Q: A tyrosine sits at the end of a helix in this site on a bacterial NADH dehydrogenase. What does a 79-residue minibinder need to fit around it?

The target: MRFNDFYQNLRKSAEEAIKNKRENGKIRAVLGYSICSVSVGANEVLRSMQEVLVEADIDNVILETTGCIGLCSKEPLLDIYMPNGERYTYQLVTPSKARAIVISHSLYGEPMEEWLLKM

The starting binder: SNDLIEEAVVEFVEGLKSLTAEEVLDSLIEKYKDEDIRKRLIFAKKAFSNSPNMRKAKASSPEALKIAGIFFESILAKV

In silico complex, binder last:
């Protein structure tokens, strides 16, 4: 076995272990749920997220709701808390966007950057 | 329309069996002339291009193809 091949195999194994550790644990998907957000579709967003967890067999996401945070013009708001401490806030979330957001974070490990909250 | 979106999703999933997501999306963007579906396809290409994990995910299993189809349909339904 050549020295360089041995070293590269060790590095690859370490990189795979780090990736697996980042993918462990639960993602928290927290939907803003208030009179304002319900009036612009929060019920449908919640239902859509529940449905995609079943359809895609996703078991590493916890769905939660929270009250109004004072950004009614940006609602529905969806917060994604990753196990590694990263937090992503999405604005103007629709049922279809919510499905894509949940899949992207839980199965692909990537945010939907175009839909993030913009101040 | 919903018929065009459903058609594009079927073609995308089928294409992923032998091509990358970028290659399939380029083909679909060239094929479809409807302005609304073209805008949705272009957005989807950006989403796949900005995600290294999705760009590398060649769908070789039935499960991976199903998930890619759900994701693609979800993106196409809302631009």

A: The binder's M54 and F71 lie against that tyrosine, target Y108, and its helix 5 supplies much of the interface. All structures and binding changes here are computed, not measured.

Q: What do the binder swaps P52I, F71S and K78E do together?

A: This variant is predicted to bind worse. Originally, P52 grazes target E110, F71 nestles among A100, I103, Y108 and M112, and K78 meets T94. Losing the ring may matter, but no reliable pose emerges and the swaps cannot be separated.

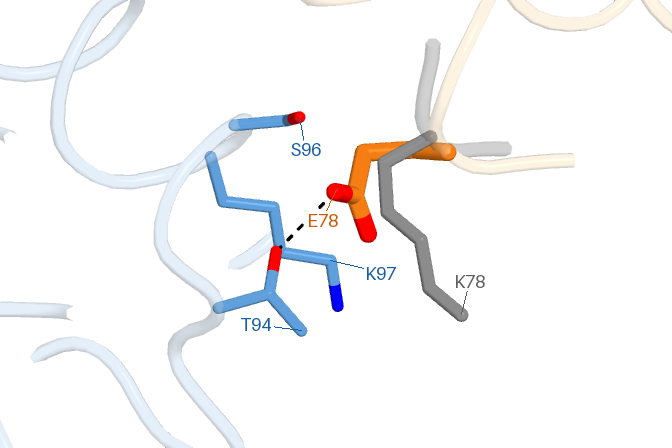
K78E beside target T94, S96 and K97, with the old side chain gray, the new one orange and target residues blue. Each close-up shows one of several predicted models, with close polar atoms joined by dashes; a bond that most other predictions lack is treated as absent in the text.

Q: And A77Q, in helix 5?

A: It is predicted to be beneficial and becomes the running best. Alanine only brushes target S96, whereas glutamine reaches R99 with a hydrogen bond, which may explain the gain.

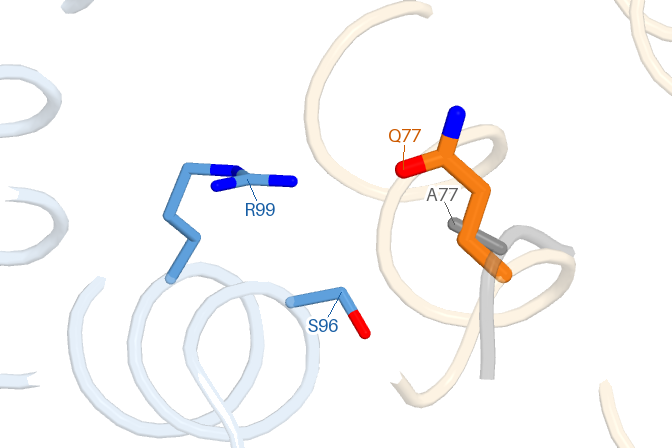
A77Q with target S96 and R99.

Q: What about F71Y, in the same helix?

A: It is predicted to bind far worse. Phenylalanine fits among target A100, I103, S104, Y108 and M112, while the tyrosine variant cannot be placed reliably. That largely nonpolar pocket probably accommodates a hydroxyl poorly.

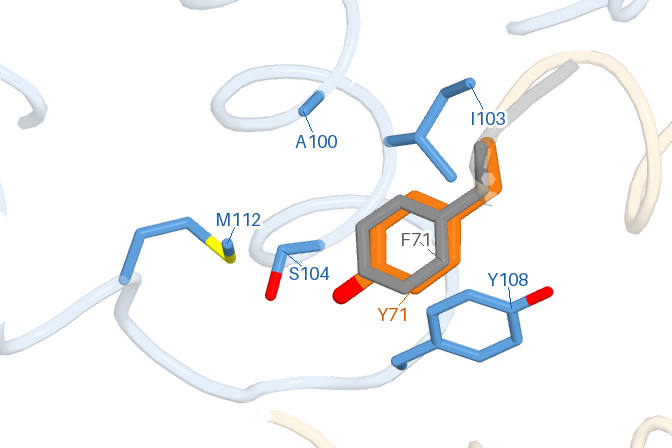
F71Y, overlaid on the earlier pose, with target A100, I103, S104, Y108 and M112.

Q: How do N50G, K66H and Q77E fare?

A: The set is predicted to be strongly deleterious. Beforehand, N50 skims target E110, K66 hydrogen-bonds to the E55 backbone and Q77 to R99. Without a dependable new pose, the cause stays open.

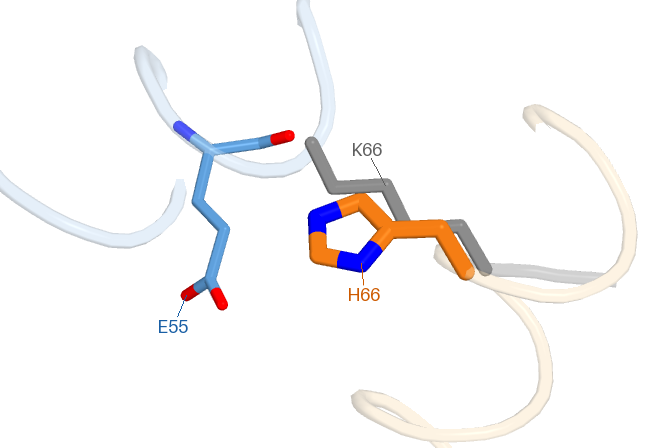
K66H, overlaid on the earlier pose, with target E55.

Q: What happens with K78A, near the binder's end?

A: It is predicted to bind far better and is carried forward. A backbone hydrogen bond to target T94 gives way to packing against S96, K97 and W115, although binder V79 loses its hydrogen bonds to S96. The small side chain seemingly lets the helix settle closer.

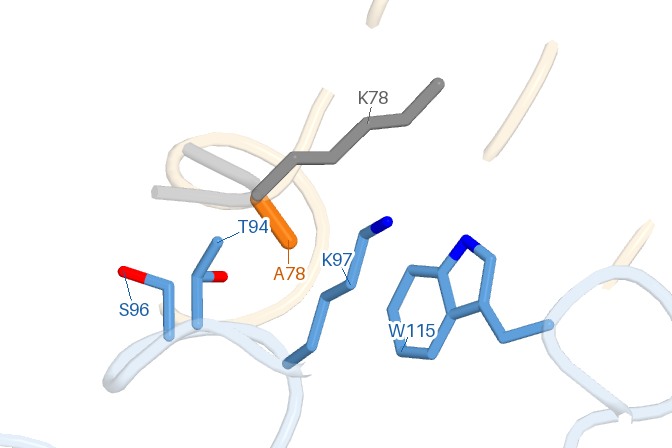
K78A with target T94, S96, K97 and W115.

Q: And N53K, I67Y and I75M together?

A: They are predicted to bind far worse. Binder position 53 loses its hydrogen bond to the target's Y108 backbone. Y67 keeps target L107, adds A56 and hydrogen-bonds to the A56 and D57 backbone, while M75 still meets M112. Added contacts need not mean improvement.

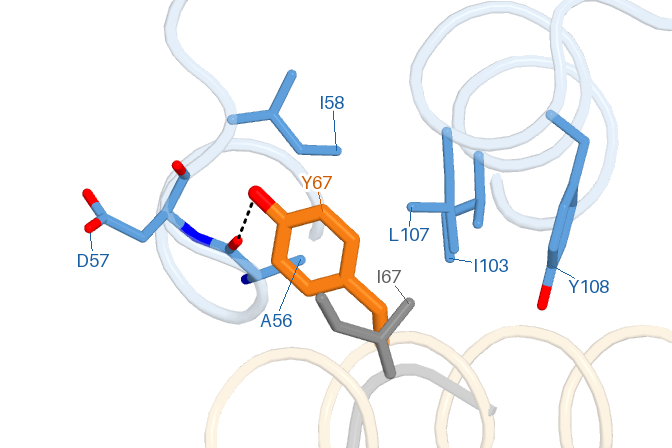
I67Y with target A56, D57, I58, I103, L107 and Y108.

Q: What does F71I do?

A: The swap is predicted to be deleterious. Isoleucine keeps most of the pocket but misses target M112. Binder N53 gains contacts with target Y108 and E110, apparently too little to replace the ring's reach.

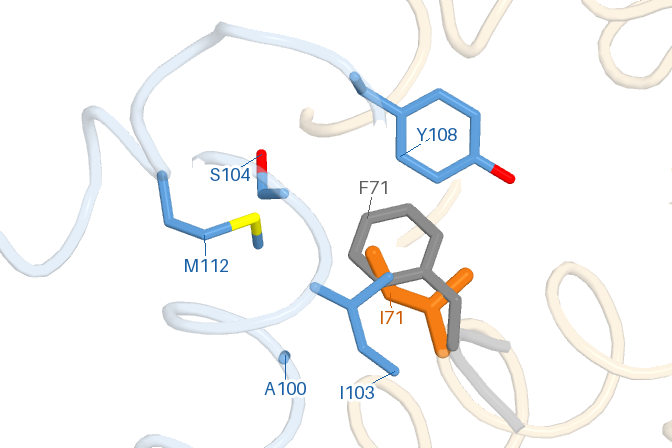
F71I with target A100, I103, S104, Y108 and M112.

Q: How about S51V, I67V and Q77H?

A: This variant is predicted to bind far worse. In the running best, loop residue S51 rests on target E110, I67 rests on L107, and Q77 now just grazes S96. The variant's pose is too uncertain to show what changes.

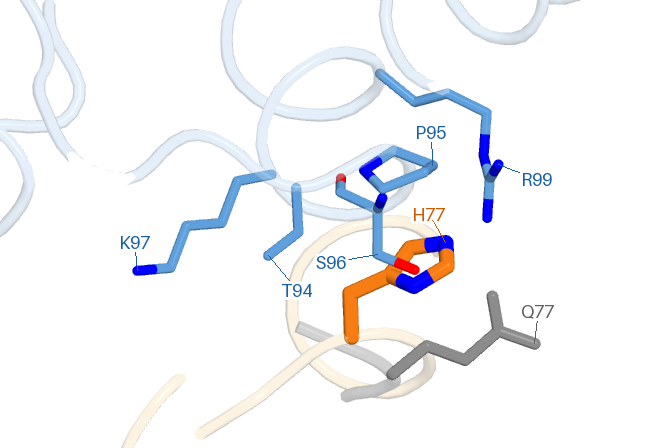
Q77H, overlaid on the earlier pose, with target T94, P95, S96, K97 and R99.

Q: And N53W, in helix 4?

A: It is predicted to be neutral, so N53 stays. Tryptophan trades the hydrogen bond to the target's Y108 backbone for packing against that residue, perhaps an even exchange.

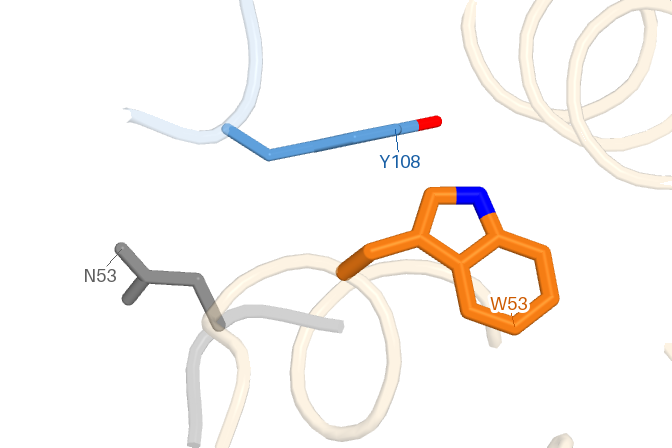
N53W with target Y108, the old binder overlaid on the new pose.

Q: What about S74G, in helix 5?

A: Far worse binding is predicted. Serine hydrogen-bonds to target R99 and sits against A100, while glycine merely skims S96 and A100. Its flexibility may also loosen the helix.

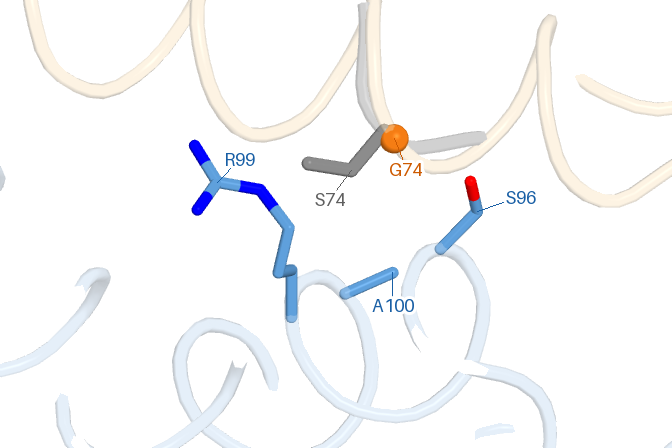
S74G with target S96, R99 and A100.

Q: What comes of A47I, A57L and E63K?

A: Together they are predicted to bind better, and all three join the running best. In helix 3, I47 firms up a faint contact with target M112, which binder I75 stops packing against. From previously unengaged positions, L57 brushes target Y108 and K63 forms a salt bridge with D57. Both nonpolar packing and charge pairing could contribute.

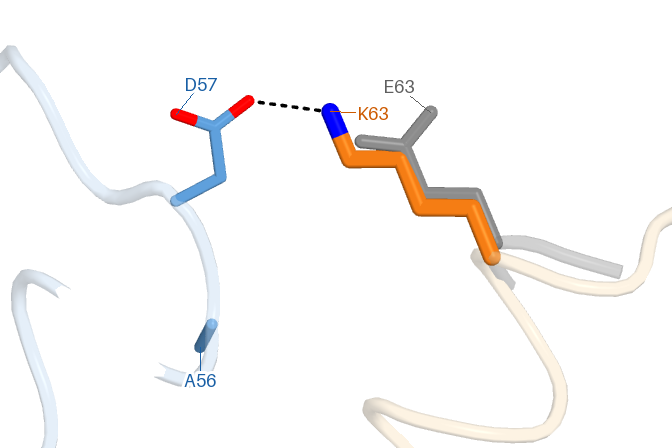
E63K with target A56 and D57.

Q: And K46R, in helix 3?

A: Predicted binding is about the same, and K46 remains. Either positive side chain forms a salt bridge with target E114.

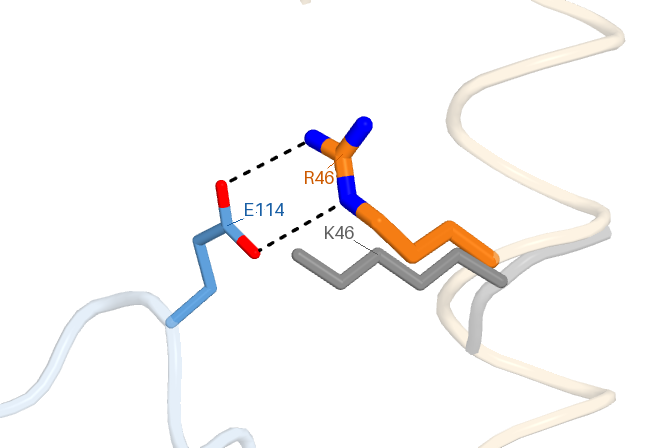
K46R with target E114.

Q: What does L57P do in its loop?

A: It is predicted to be neutral and is not kept. The light touch on target Y108 disappears, as does binder N53's packing against E110, suggesting that neither matters much.

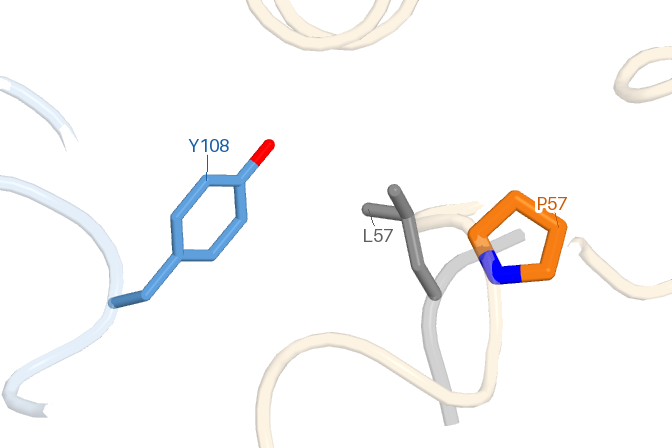
L57P with target Y108.

Q: How do P52L, K66T and I75Q compare?

A: They are predicted to bind worse. L52 loses a faint contact with target E110, T66 lacks lysine's hydrogen bond to the E55 backbone, and Q75, like isoleucine, only grazes A100 and M112. The lost bond is one possible cause.

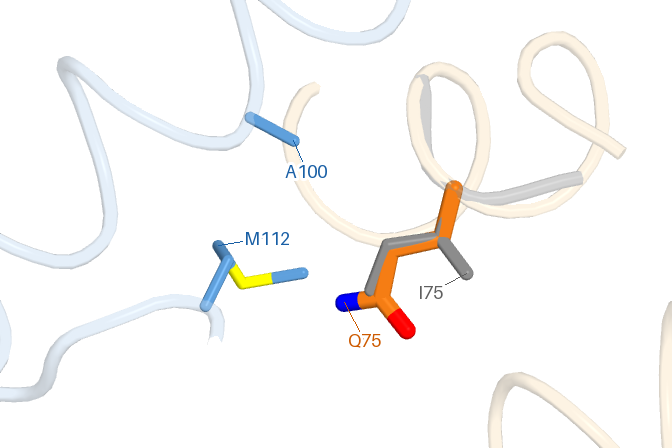
I75Q with target A100 and M112.

Q: And I67S, F71G and Q77S, all in helix 5?

A: The combination is predicted to be strongly deleterious. S67 replaces packing against target A56 and L107 with a hydrogen bond to the A56 backbone. G71 scarcely reaches target I103 and Y108, and S77 loses the hydrogen bond Q77 now makes to S96. Binder S74 gains packing with R99, but I70 leaves I103. Stripping the nonpolar core probably accounts for much of this.

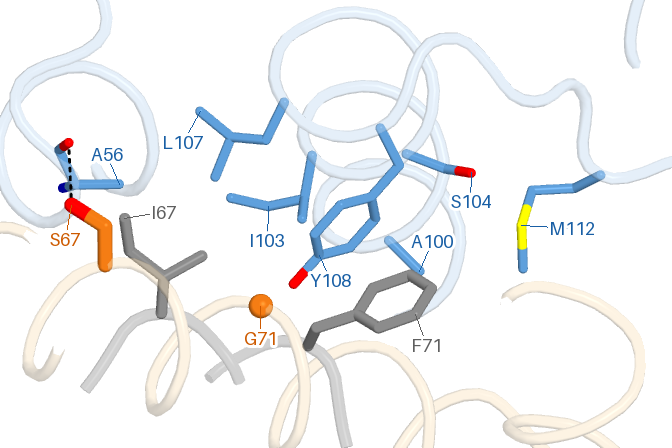
F71G and I67S with target A56, A100, I103, S104, L107, Y108 and M112.

Q: What about I67F alone?

A: It is predicted to bind worse. Both side chains lie against target A56 and L107, so the contacts do not explain the difference.

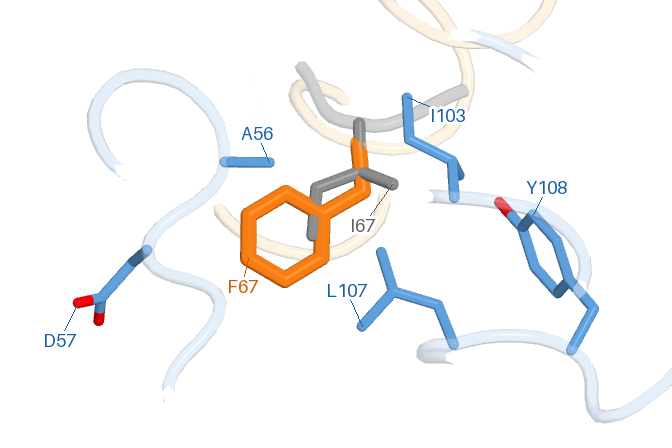
I67F with target A56, D57, I103, L107 and Y108.

Q: And F43V, in helix 3?

A: The prediction is neutral, so F43 stays. Valine gives up target E114 and W115, and binder Q77 loses its bond to S96. Binder I75 regains packing against M112, possibly compensating.

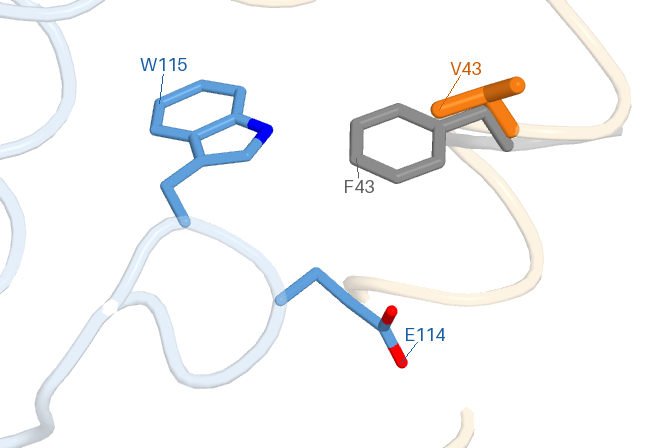
F43V with target E114 and W115.

Q: What does K46H do?

A: It is predicted to bind about as well and is not adopted. The salt bridge to target E114 becomes a hydrogen bond, so a polar contact may suffice here.

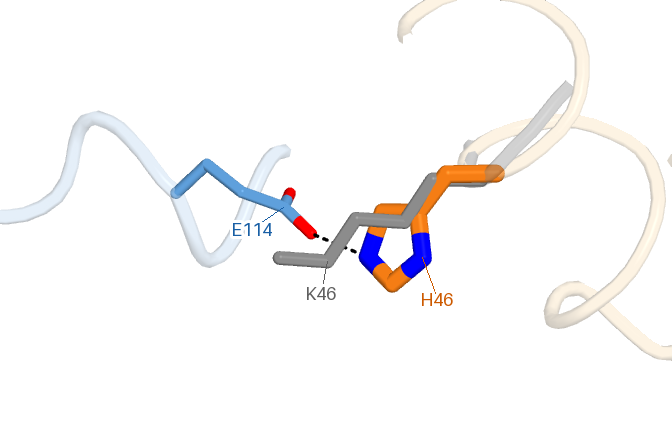
K46H with target E114.

Q: Which design is best overall?

A: The one carrying A47I, A57L, E63K, A77Q and K78A, which is predicted to bind far better than the start, with a confidently modelled interface.

Its sequence: SNDLIEEAVVEFVEGLKSLTAEEVLDSLIEKYKDEDIRKRLIFAKKIFSNSPNMRKLKASSPKALKIAGIFFESILQAV

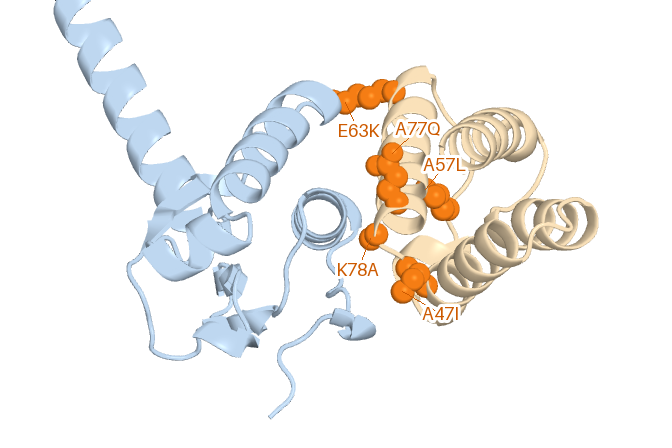
The final complex, with the target pale blue, the binder pale orange and side chains that differ from the start as orange spheres.

Q: So what does this target want from a binder?

A: The predictions favor a closely fitted helix 5: phenylalanine at 71 in the pocket by target Y108 and M112, isoleucine at 67 against A56 and L107, and serine at 74 bonding to R99. They also favor glutamine at 77 and a small alanine at 78. Binder I47, L57 and K63 help as a group, while positions 43, 46, 53 and 57 tolerate the single swaps tried. Avoid tyrosine or isoleucine at 71, phenylalanine at 67 and glycine at 74, each predicted to weaken binding on its own.